# What does this hydrophobic surface on an ABC transporter ATPase want from an antibody?

The surface in question is mostly greasy. An N-terminal loop runs into a helix, and a strand and a second helix lie alongside, with one arginine as the main charged feature. The target is the metal ABC transporter ATPase from Tumebacillus, possibly a single domain of it, and the binder is an antibody Fv. Both the structures and the binding outcomes here were computed from predicted interfaces; nothing was measured in a lab.

Target sequence: MFPFLIGRRVYSMMKKYQIEILNHQPGRIELYSPMWKDSDEMSELLTQFDKEPGLHNIAFAKREGTLQISFDEALTKDYARLEQWMQRLEQFGRNR

Starting antibody, heavy and light chains: VH: EVQLVESGGGLVQPGGSLRLSCAASGFSFLLVFIVWVRQAPGKGLEWVAFIYELLFFIYYADTMKGRFTISRDNSKNTLYLQMNSLRAEDTAVYYCTRGLAEDGLFDVWGQGTLVTVSS VL: DIQMTQSPSSLSASVGDRVTITCSASSSDGELYWYQQKPGKSPKPWIYRDTNLASGVPSRFSGSGSGTDFTLTISSLQPEDFATYYCQHLSTTDSTFGQGTKVEIK

Modelled complex:
């Protein structure tokens, strides 16, 4: 799979939901969106990832609209799983 | 001003190693692809490797796997292409280019650096 | 896995001629991009996502086609259009450059 098109899909999602990157480090990303403040929809989405292999921690600060994700760096090489995640995220966005 | 500048090319014997640099200015690597594309003398374009920093993606063309490695200096806006076990067919001008996530276009290209693999 | 056929490999034409370059992909799953490269220079972005002109590209250039067959057209060839033109197919699974078409001015 050529992941260049995943980048376009990620860009589209970030633009649609006004997502900003607050911190970006190997194995850890912190994100913000004003649309996530007090959002039950985000809590629902995040439950879909509770037991995903390679995700060590997902911390959502609902009041601030911030999300921290810690993950195994090897996960970035599992392209088939990343495609599955993108499909789940896009399906969730279409239902909203 | 948005720029990419390659360096590190030169003459190397078969089996040798060489490290190319791609220095960026005027933009952040975070939301773009940076792509290494090569062009053998008198031939067309061939992508070699790319990095998408946002997702920590590093991806290599199948023919380069195991011999080429992308890395980044944490303190600089610079990417490196480490080339090992070089062969005559690796002789080319190596470009780095910026791939825009929104439209997929390789919009900014460096001037290229020549790698010659010869006895 | 995607096969790209770019044709012709080269052509010679006079200033003012209409010039057409084609690229055919073995798969309809993707988009086509065009790049212009002059001798000794790096490629320049020219056309993206089939039909959109990159910034600064003269309006005599157009891109057309969809699915598997794509065309770059120059409505009235100018001396500065002497260059090699490359297509690039970008699909969900791969990216492949065409072999290039060298345009020479008579």
């Amino acid at each position: 799979m050529f992941p260049f098109l995943i980048g376009r899909r990620v860009y589209s999602m970030m633009k649609k939901y006004q997502i900003e990157i607050l911190n970006h480090q190997p194995g850890r990303i912190e994100l913000y969106s004003p649309m996530w403040k007090d959002s039950d929809e985000m809590s629902e989405l995040l439950t879909q990832f509770d037991k995903e292999p390679g995700l060590h921690n997902i911390a959502f600060a609902k009041r601030e609209g911030t999300l921290q994700i810690s993950f195994d760096e090897a996960l970035t090489k599992d392209y088939a799983r990343l495609e599955q995640w993108m499909q789940r995220l896009e399906q969730f966005g279409r239902n909203r | 001003e948005v720029q990419l500048v390659e360096s590190g090319g030169g003459l190397v014997q078969p089996g040798g190693s060489l490290r190319l640099s791609c220095a960026a200015s005027g933009f952040s690597f975070l939301l773009v692809f940076i792509v290494w594309v090569r062009q053998a003398p008198g031939k067309g374009l061939e992508w070699v490797a790319f990095i998408y920093e946002l997702l920590f993606f590093i991806y290599y063309a199948d023919t380069m796997k195991g011999r080429f490695t992308i890395s980044r200096d944490n303190s600089k806006n610079t990417l490196y292409l480490q080339m090992n076990s070089l062969r005559a067919e690796d002789t080319a001008v190596y470009y780095c280019t910026r791939g825009l996530a929104e439209d997929g276009l390789f919009d900014v290209w460096g001037q290229g650096t020549l790698v010659t693999v010869s006895s | 896995d995607i096969q790209m056929t770019q044709s012709p490999s080269s052509l010679s034409a006079s200033v003012g001629d209409r010039v057409t370059i084609t690229c055919s992909a073995s798969s309809s799953d993707g988009e086509l991009y065009w790049y212009q490269q002059k001798p000794g220079k790096s490629p320049k972005p020219w056309i993206y996502r089939d039909t959109n002109l990159a910034s600064g590209v003269p309006s005599r250039f157009s891109g057309s086609g969809s699915g598997t067959d794509f065309t770059l057209t120059i409505s009235s060839l100018q001396p500065e259009d002497f260059a090699t033109y490359y297509c690039q197919h970008l699909s969900t699974t791969d990216s492949t450059f065409g072999q290039g078409t060298k345009v020479e001015i008579k």

Numbering is sequential along each chain, not an antibody scheme. In the starting model, the heavy chain did most of the covering. F50, F57 and Y59 lay against target F2 and P3, F33 and F106 met target F4, and F56 filled a pocket lined by H24, Q25, P26, I29, F71 and T76. The light chain worked around target R8, with E31 forming a salt bridge and Y33 a hydrogen bond. Each variant below was compared with the template, meaning the best design up to that point.

## 1. Light-chain T93S

My guess, going by the prediction, is that light-chain T93S left binding about unchanged, so the template stayed as it was. T93 sits in CDR-L3, at the margin of the interface, where it made only slight contact with target F2. S93 was just as marginal, grazing M1 and F2. Both side chains are small and carry a hydroxyl, so the substitution probably changed too little to matter.

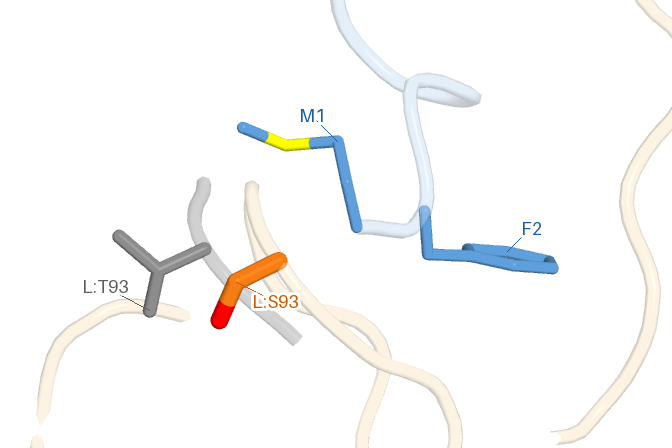
Light-chain T93S beside target residues M1 and F2, with the old side chain in gray, the new one in orange and the target in blue. These views use one predicted model apiece and draw its polar contacts as dashes; the text goes by what most predictions agree on, which may be fewer bonds.

## 2. Heavy-chain L100V

Heavy-chain L100V and its predicted consequence for complex formation with the target: a loss. The template was retained. L100 is in CDR-H3 but had no lasting contact with the target, and neither did V100. Elsewhere the model even gained contacts, from heavy-chain L31 to target M14 and from heavy-chain Y59 to target M1. The contacts therefore don't explain the result. Valine is smaller than leucine, but whether that disturbed the loop can't be read from this model.

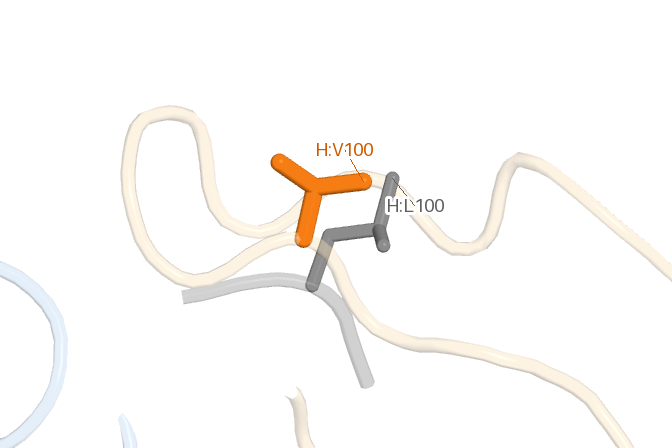
Heavy-chain L100V, with no target residue close enough to be drawn.

## 3. Heavy-chain E102K

Once the heavy-chain E102K variant was adopted, the binder was predicted to bind the target more tightly, and it became the new template. Residue 102 is in CDR-H3, above target Y11. Both E102 and K102 packed against Y11 and made a backbone hydrogen bond to R8, so the direct contacts barely changed. Around them, heavy-chain A101 gained packing on G7 and a backbone-to-backbone hydrogen bond with R8, and Y59 reached M1, while L55 lost V10. One likely factor is charge: the substitution removed a negative side chain and added a positive one, though no new salt bridge appeared to account for the gain.

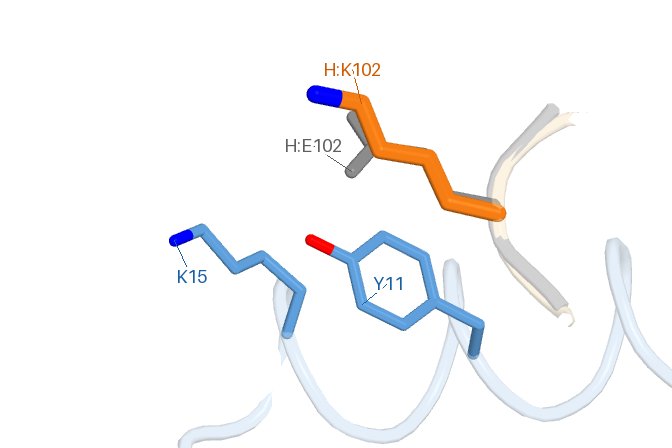
Heavy-chain E102K with target residues Y11 and K15.

## 4. Heavy-chain F56L with light-chain E31R

Binding after heavy-chain F56L and light-chain E31R was predicted to be far weaker, and the template stood. F56, in CDR-H2, had been the residue with the most contacts, touching H24, Q25, P26, I29, F71 and T76. E31, in CDR-L1, had held the salt bridge to target R8. Neither replacement could be placed reliably in the model, so their new contacts can't be described. R31 would put a positive charge where a negative one had faced R8, which probably hurt, but the two substitutions were never separated.

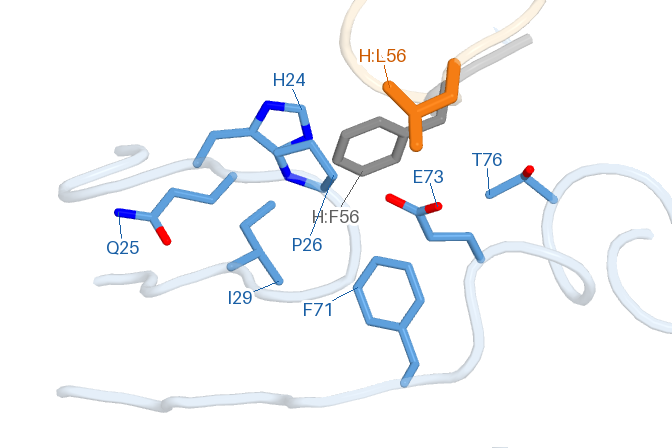
Heavy-chain F56L with target residues H24, Q25, P26, I29, F71, E73 and T76.

## 5. Heavy-chain E53D

Following heavy-chain E53D, this binder was predicted to bind the target much less tightly, so the substitution was dropped. E53 sits in CDR-H2, where its backbone hydrogen-bonded to target H24 and its side chain packed on the same residue. D53 kept the backbone bond but lost the packing. Nearby, F56 no longer touched I29 or F71, and A101 lost G7; a new contact between L31 and M14 didn't compensate. Aspartate carries the same charge on a shorter side chain, so reach was probably the problem.

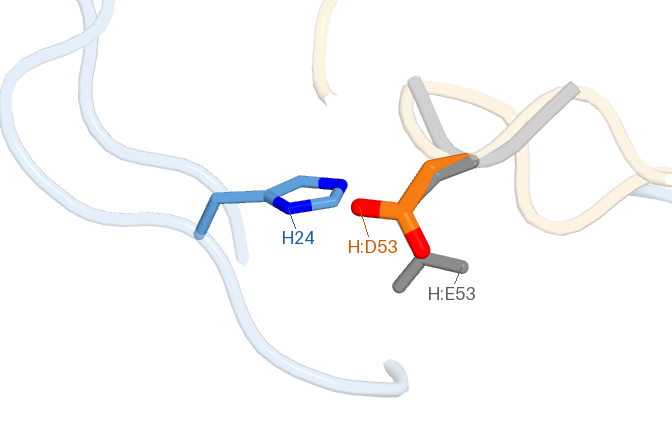
Heavy-chain E53D with target residue H24.

## 6. Heavy-chain F57I with heavy-chain G104N

My guess, again from the prediction, is that heavy-chain F57I together with G104N strengthened binding, and the pair went into the template. In CDR-H2, F57 had packed on target P3, I6, Y79 and L82; I57 kept all of these but I6. In CDR-H3, G104 had only brushed F4. N104 packed on F4, and its side chain hydrogen-bonded to the F4 backbone and to R8. Glycine has no side chain to offer, so asparagine's polar group is a plausible source of the gain. Still, the substitutions arrived together and neither can be given the credit alone.

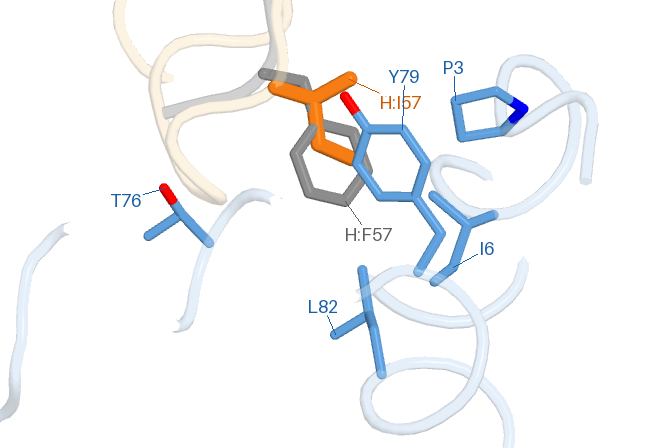
Heavy-chain F57I with target residues P3, I6, T76, Y79 and L82.

## 7. Heavy-chain F106I with light-chain T93S

Heavy-chain F106I plus light-chain T93S, and their predicted consequence for complex formation with the target: a loss. The template was unchanged. F106, in CDR-H3, had packed on target F4, and I106 had no lasting contact. Heavy-chain F33 also let go of F4 and G7, and W47 shifted from F2 to F4. S93 still made only glancing contacts. Since T93S alone had been predicted neutral on an earlier template, the lost aromatic side chain at 106 is the likelier culprit.

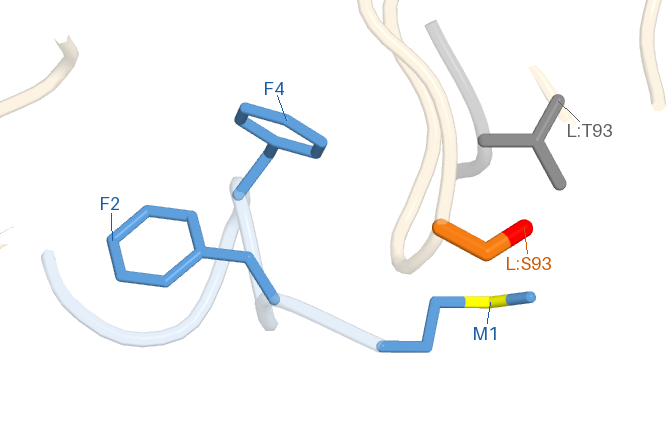
Light-chain T93S with target residues M1, F2 and F4.

## 8. Heavy-chain F56E with heavy-chain N104T

Once heavy-chain F56E and N104T were introduced, the binder was predicted to bind the target more loosely, and they were not carried forward. E56 stayed on P26, F71 and T76 and gained hydrogen bonds, from its side chain to the backbone of G27 and from its own backbone to T76. It lost H24, Q25 and I29. T104 still packed on F4 and bonded to R8, but not to the F4 backbone. A charged side chain probably suits this largely greasy pocket less well than phenylalanine, although N104T may have contributed.

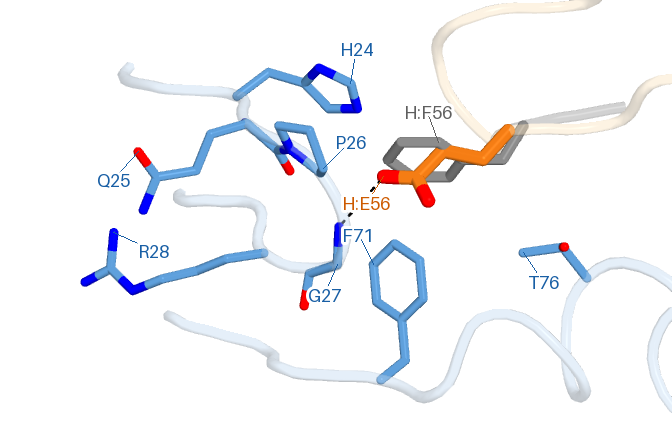
Heavy-chain F56E with target residues H24, Q25, P26, G27, R28, F71 and T76.

## 9. Heavy-chain F33W with heavy-chain I57E

Binding after heavy-chain F33W and I57E was predicted to be far weaker, so the template remained. F33, in CDR-H1, had packed on target F4 and G7, while I57 had covered P3, Y79 and L82. Neither new side chain had a trustworthy position in the model. Placing glutamate's charge against P3 and L82 is a reasonable suspect, but the larger tryptophan at 33 was changed at the same time, and the two effects can't be divided.

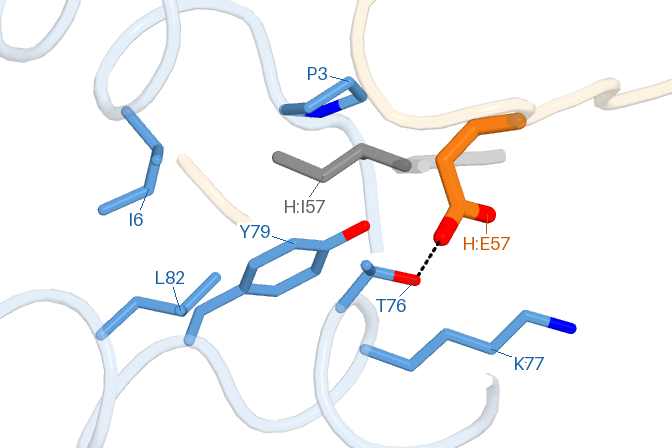
Heavy-chain I57E with target residues P3, I6, T76, K77, Y79 and L82.

## 10. Heavy-chain Y52F with heavy-chain F106V

Following heavy-chain Y52F and F106V, this binder was predicted to bind the target less tightly, and the template held. Y52, in CDR-H2, had packed on target I6 and G7; F52 kept only G7. V106 lost the F4 contact that F106 had made, just as I106 had. N104 also stopped packing on F4, and Y59 lost its hydrogen bond to the M1 backbone. The smaller, non-aromatic valine probably left F4 poorly covered, but the share due to Y52F is unknown.

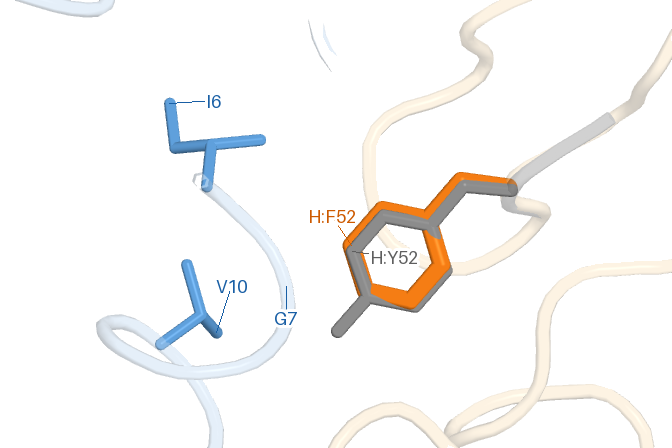
Heavy-chain Y52F with target residues I6, G7 and V10.

## 11. Heavy-chain E53D, on the newer template

My guess from the prediction is that heavy-chain E53D weakened binding by a large margin here too, so E53 stayed. The template now carried K102, I57 and N104, yet the local picture was familiar: D53 kept its backbone hydrogen bond to target H24 and lost the side-chain packing. This time I57 lost Y79, and Y59 lost its bond to the M1 backbone. The shorter acid again seems unable to replace glutamate.

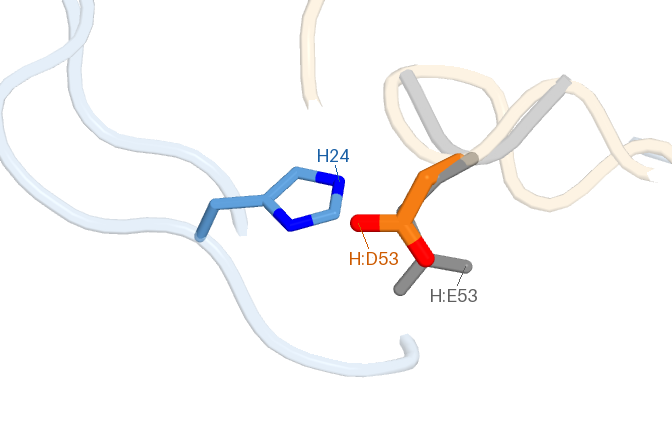
Heavy-chain E53D, in the newer template, with target residue H24.

## 12. Heavy-chain L54V with light-chain S91K

Heavy-chain L54V plus light-chain S91K, and their predicted consequence for complex formation with the target: a loss. Neither was kept. L54, in CDR-H2, had packed on target I21 and made a backbone hydrogen bond to H24; V54 kept only the bond. In CDR-L3, S91 had lightly touched F2 and L5, and K91 touched only L5. Light-chain S95 also lost F2. Valine's smaller side chain probably covers I21 less well, though the lysine could share the blame.

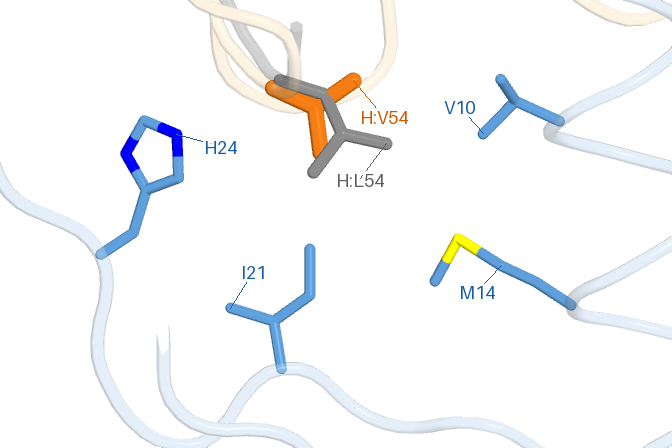
Heavy-chain L54V with target residues V10, M14, I21 and H24.

## 13. Heavy-chain Y52E with heavy-chain F56K

Once heavy-chain Y52E and F56K were in place, the binder was predicted to bind the target far more loosely, and the template was left alone. E52 had no lasting contact where Y52 had covered I6 and G7. K56 grazed T76 and lost the rest of the pocket. The damage spread: F33 lost G7, F50 lost F2, and E53 lost its backbone bond to H24. Two charged side chains had replaced two aromatic ones on a mostly nonpolar surface, which probably explains much of the drop.

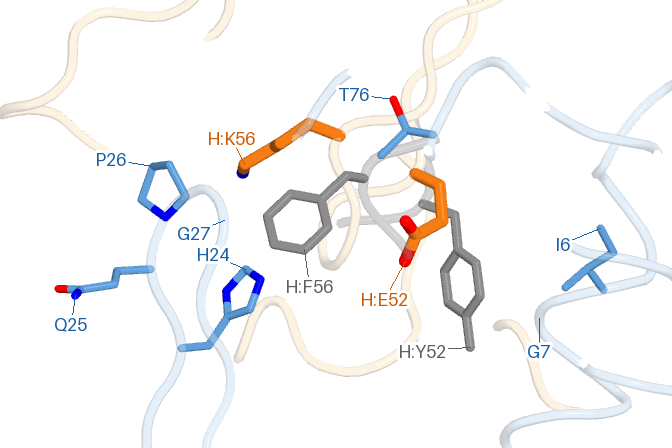
Heavy-chain Y52E and F56K with target residues I6, G7, H24, Q25, P26, G27 and T76.

## 14. Heavy-chain F56Q with light-chain E31W

Binding after heavy-chain F56Q and light-chain E31W was predicted to be far weaker, so neither entered the template. Q56 made hydrogen bonds, from its side chain to the Q25 backbone and from its own backbone to T76, but packed only on T76. W31 merely skimmed L5 and R8, and the salt bridge was gone. N104 and light-chain Y33 lost their hydrogen bonds to R8 as well. Tryptophan has no negative charge to pair with R8, a likely cost on top of whatever F56Q did.

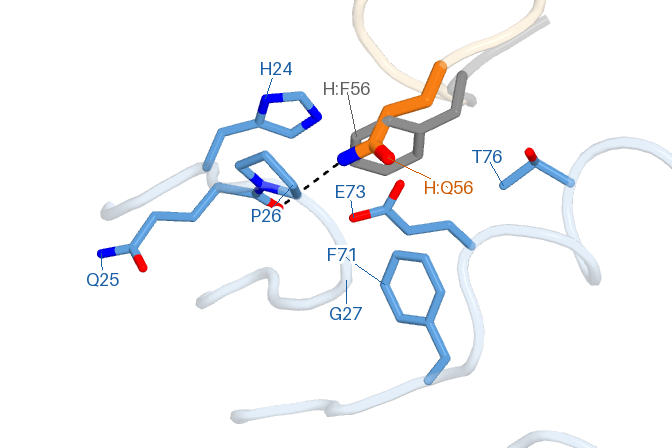
Heavy-chain F56Q with target residues H24, Q25, P26, G27, F71, E73 and T76.

## 15. Heavy-chain F33L with heavy-chain Y52V

Following heavy-chain F33L and Y52V, this binder was predicted to bind the target less tightly, and the template stayed. L33 kept F4 but lost G7, while V52 made only faint contact with P3 and G7. A101 exchanged its contacts with G7 and R8 for packing on Y11. Both substitutions replaced an aromatic ring with a smaller aliphatic group, probably reducing coverage, but this variant alone couldn't say which mattered.

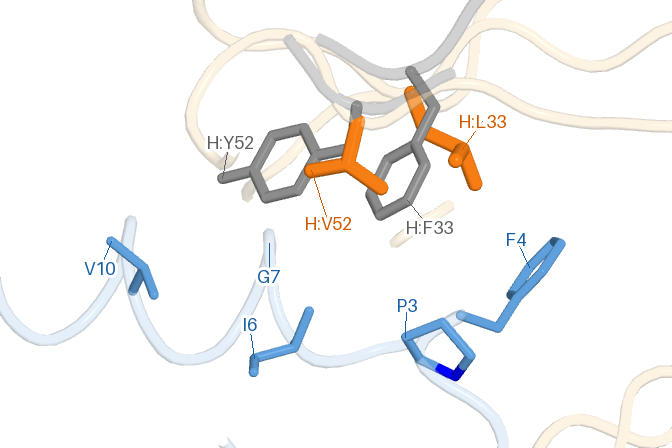
Heavy-chain F33L and Y52V with target residues P3, F4, I6, G7 and V10.

## 16. Heavy-chain Y52V

My guess, following the prediction, is that heavy-chain Y52V weakened binding by a large margin, so Y52 was retained. With nothing else changed, V52 lost its hold on I6 and G7. Neighbors slipped too: E53 stopped packing on H24, L54 lost its backbone hydrogen bond there, and L55 moved off I6. New contacts, such as L31 on M14, didn't make up for it. Valine is probably too small here. This substitution was enough for a loss by itself, so F33L in the previous variant can't be clearly faulted.

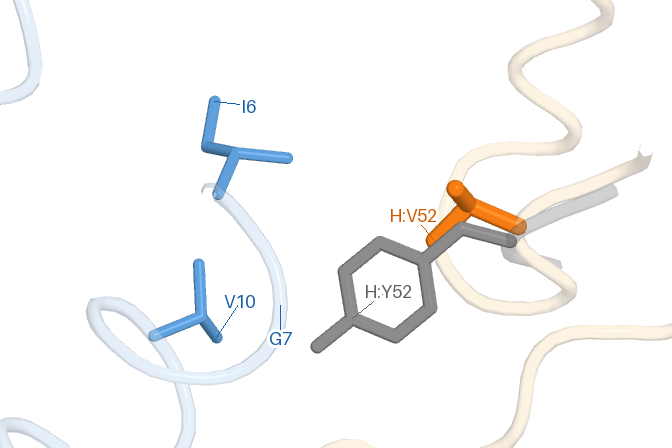
Heavy-chain Y52V with target residues I6, G7 and V10.

## 17. Light-chain T92L

Light-chain T92L and its predicted consequence for complex formation with the target: no real difference. The template was not updated. T92, in CDR-L3, had packed on target L5. L92 did the same and added a backbone-to-backbone hydrogen bond with F2. Leucine offers more greasy surface, but the packing was already there, which may be why the prediction hardly moved.

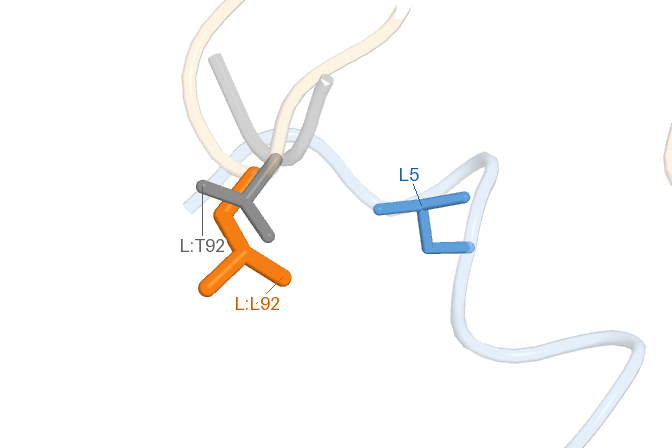
Light-chain T92L with target residue L5.

## 18. Heavy-chain I58E with light-chain D94G

Once the variant with heavy-chain I58E and light-chain D94G was adopted, the binder was predicted to bind the target more tightly, and both substitutions joined the template. In CDR-H2, residue 58 made a backbone hydrogen bond to target Y79 before and after. In CDR-L3, D94 and G94 each just touched F2. Light-chain T92 even lost its packing on L5. The listed contacts don't explain the gain, and the two substitutions were not tested apart.

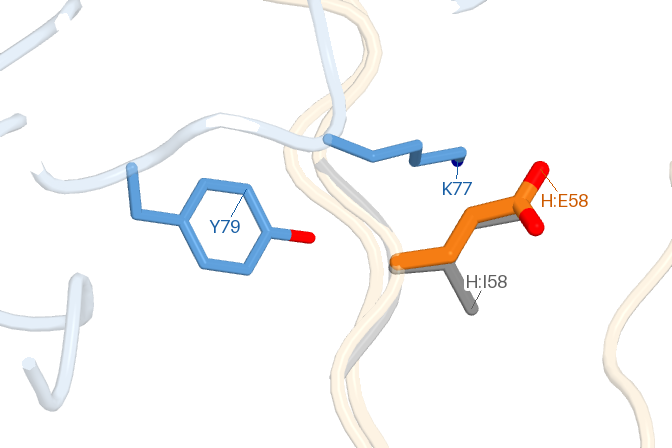
Heavy-chain I58E with target residues K77 and Y79.

## Where the design ended up

The best design carried heavy-chain F57I, I58E, E102K and G104N, plus light-chain D94G. It was predicted to bind far more strongly than the starting antibody.

Final antibody, heavy and light chains: VH: EVQLVESGGGLVQPGGSLRLSCAASGFSFLLVFIVWVRQAPGKGLEWVAFIYELLFIEYYADTMKGRFTISRDNSKNTLYLQMNSLRAEDTAVYYCTRGLAKDNLFDVWGQGTLVTVSS VL: DIQMTQSPSSLSASVGDRVTITCSASSSDGELYWYQQKPGKSPKPWIYRDTNLASGVPSRFSGSGSGTDFTLTISSLQPEDFATYYCQHLSTTGSTFGQGTKVEIK

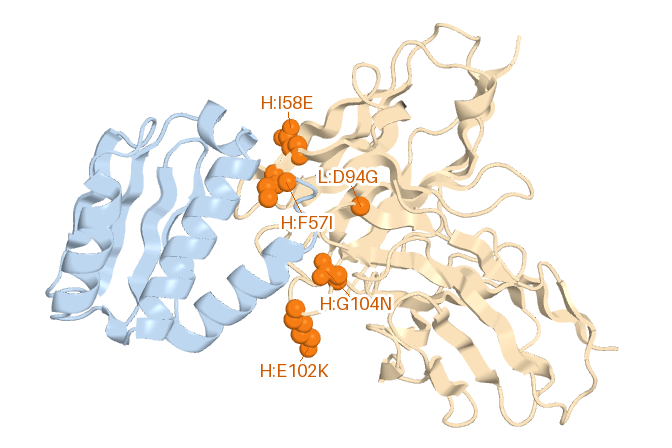
The whole final complex, with the target in pale blue, the binder in pale orange, and the side chains that differ from the start as orange spheres.

## What this target wants from a binder

The predictions favor a heavy chain that covers the greasy surface with well-fitted side chains. At 52, keep the tyrosine over I6 and G7: valine alone was costly, and the variants with phenylalanine or glutamate also lost, though each had a partner. At 56, keep phenylalanine in the pocket from H24 to T76. Leucine, glutamate, lysine and glutamine all appeared in losing variants, always alongside another substitution. At 106, an aromatic side chain against F4 looks preferable to isoleucine or valine.

Position 53 wants glutamate specifically, since aspartate was predicted to be much worse on two templates. Position 54 probably prefers leucine over valine, and 57 accepted isoleucine in a winning pair but may not tolerate glutamate. Position 33 is less certain, because its substitutions were never tested alone.

Around R8, the predictions favor keeping light-chain E31 as the acidic partner and N104 as a polar one, though neither was isolated. Avoid adding positive charge beside R8; light-chain R49 already sits close to it. Lysine at 102 is the clearest single gain, even if its contacts only partly show why. At the light-chain rim, 92 and 93 tolerated small changes, so they look like poor places to seek large improvements.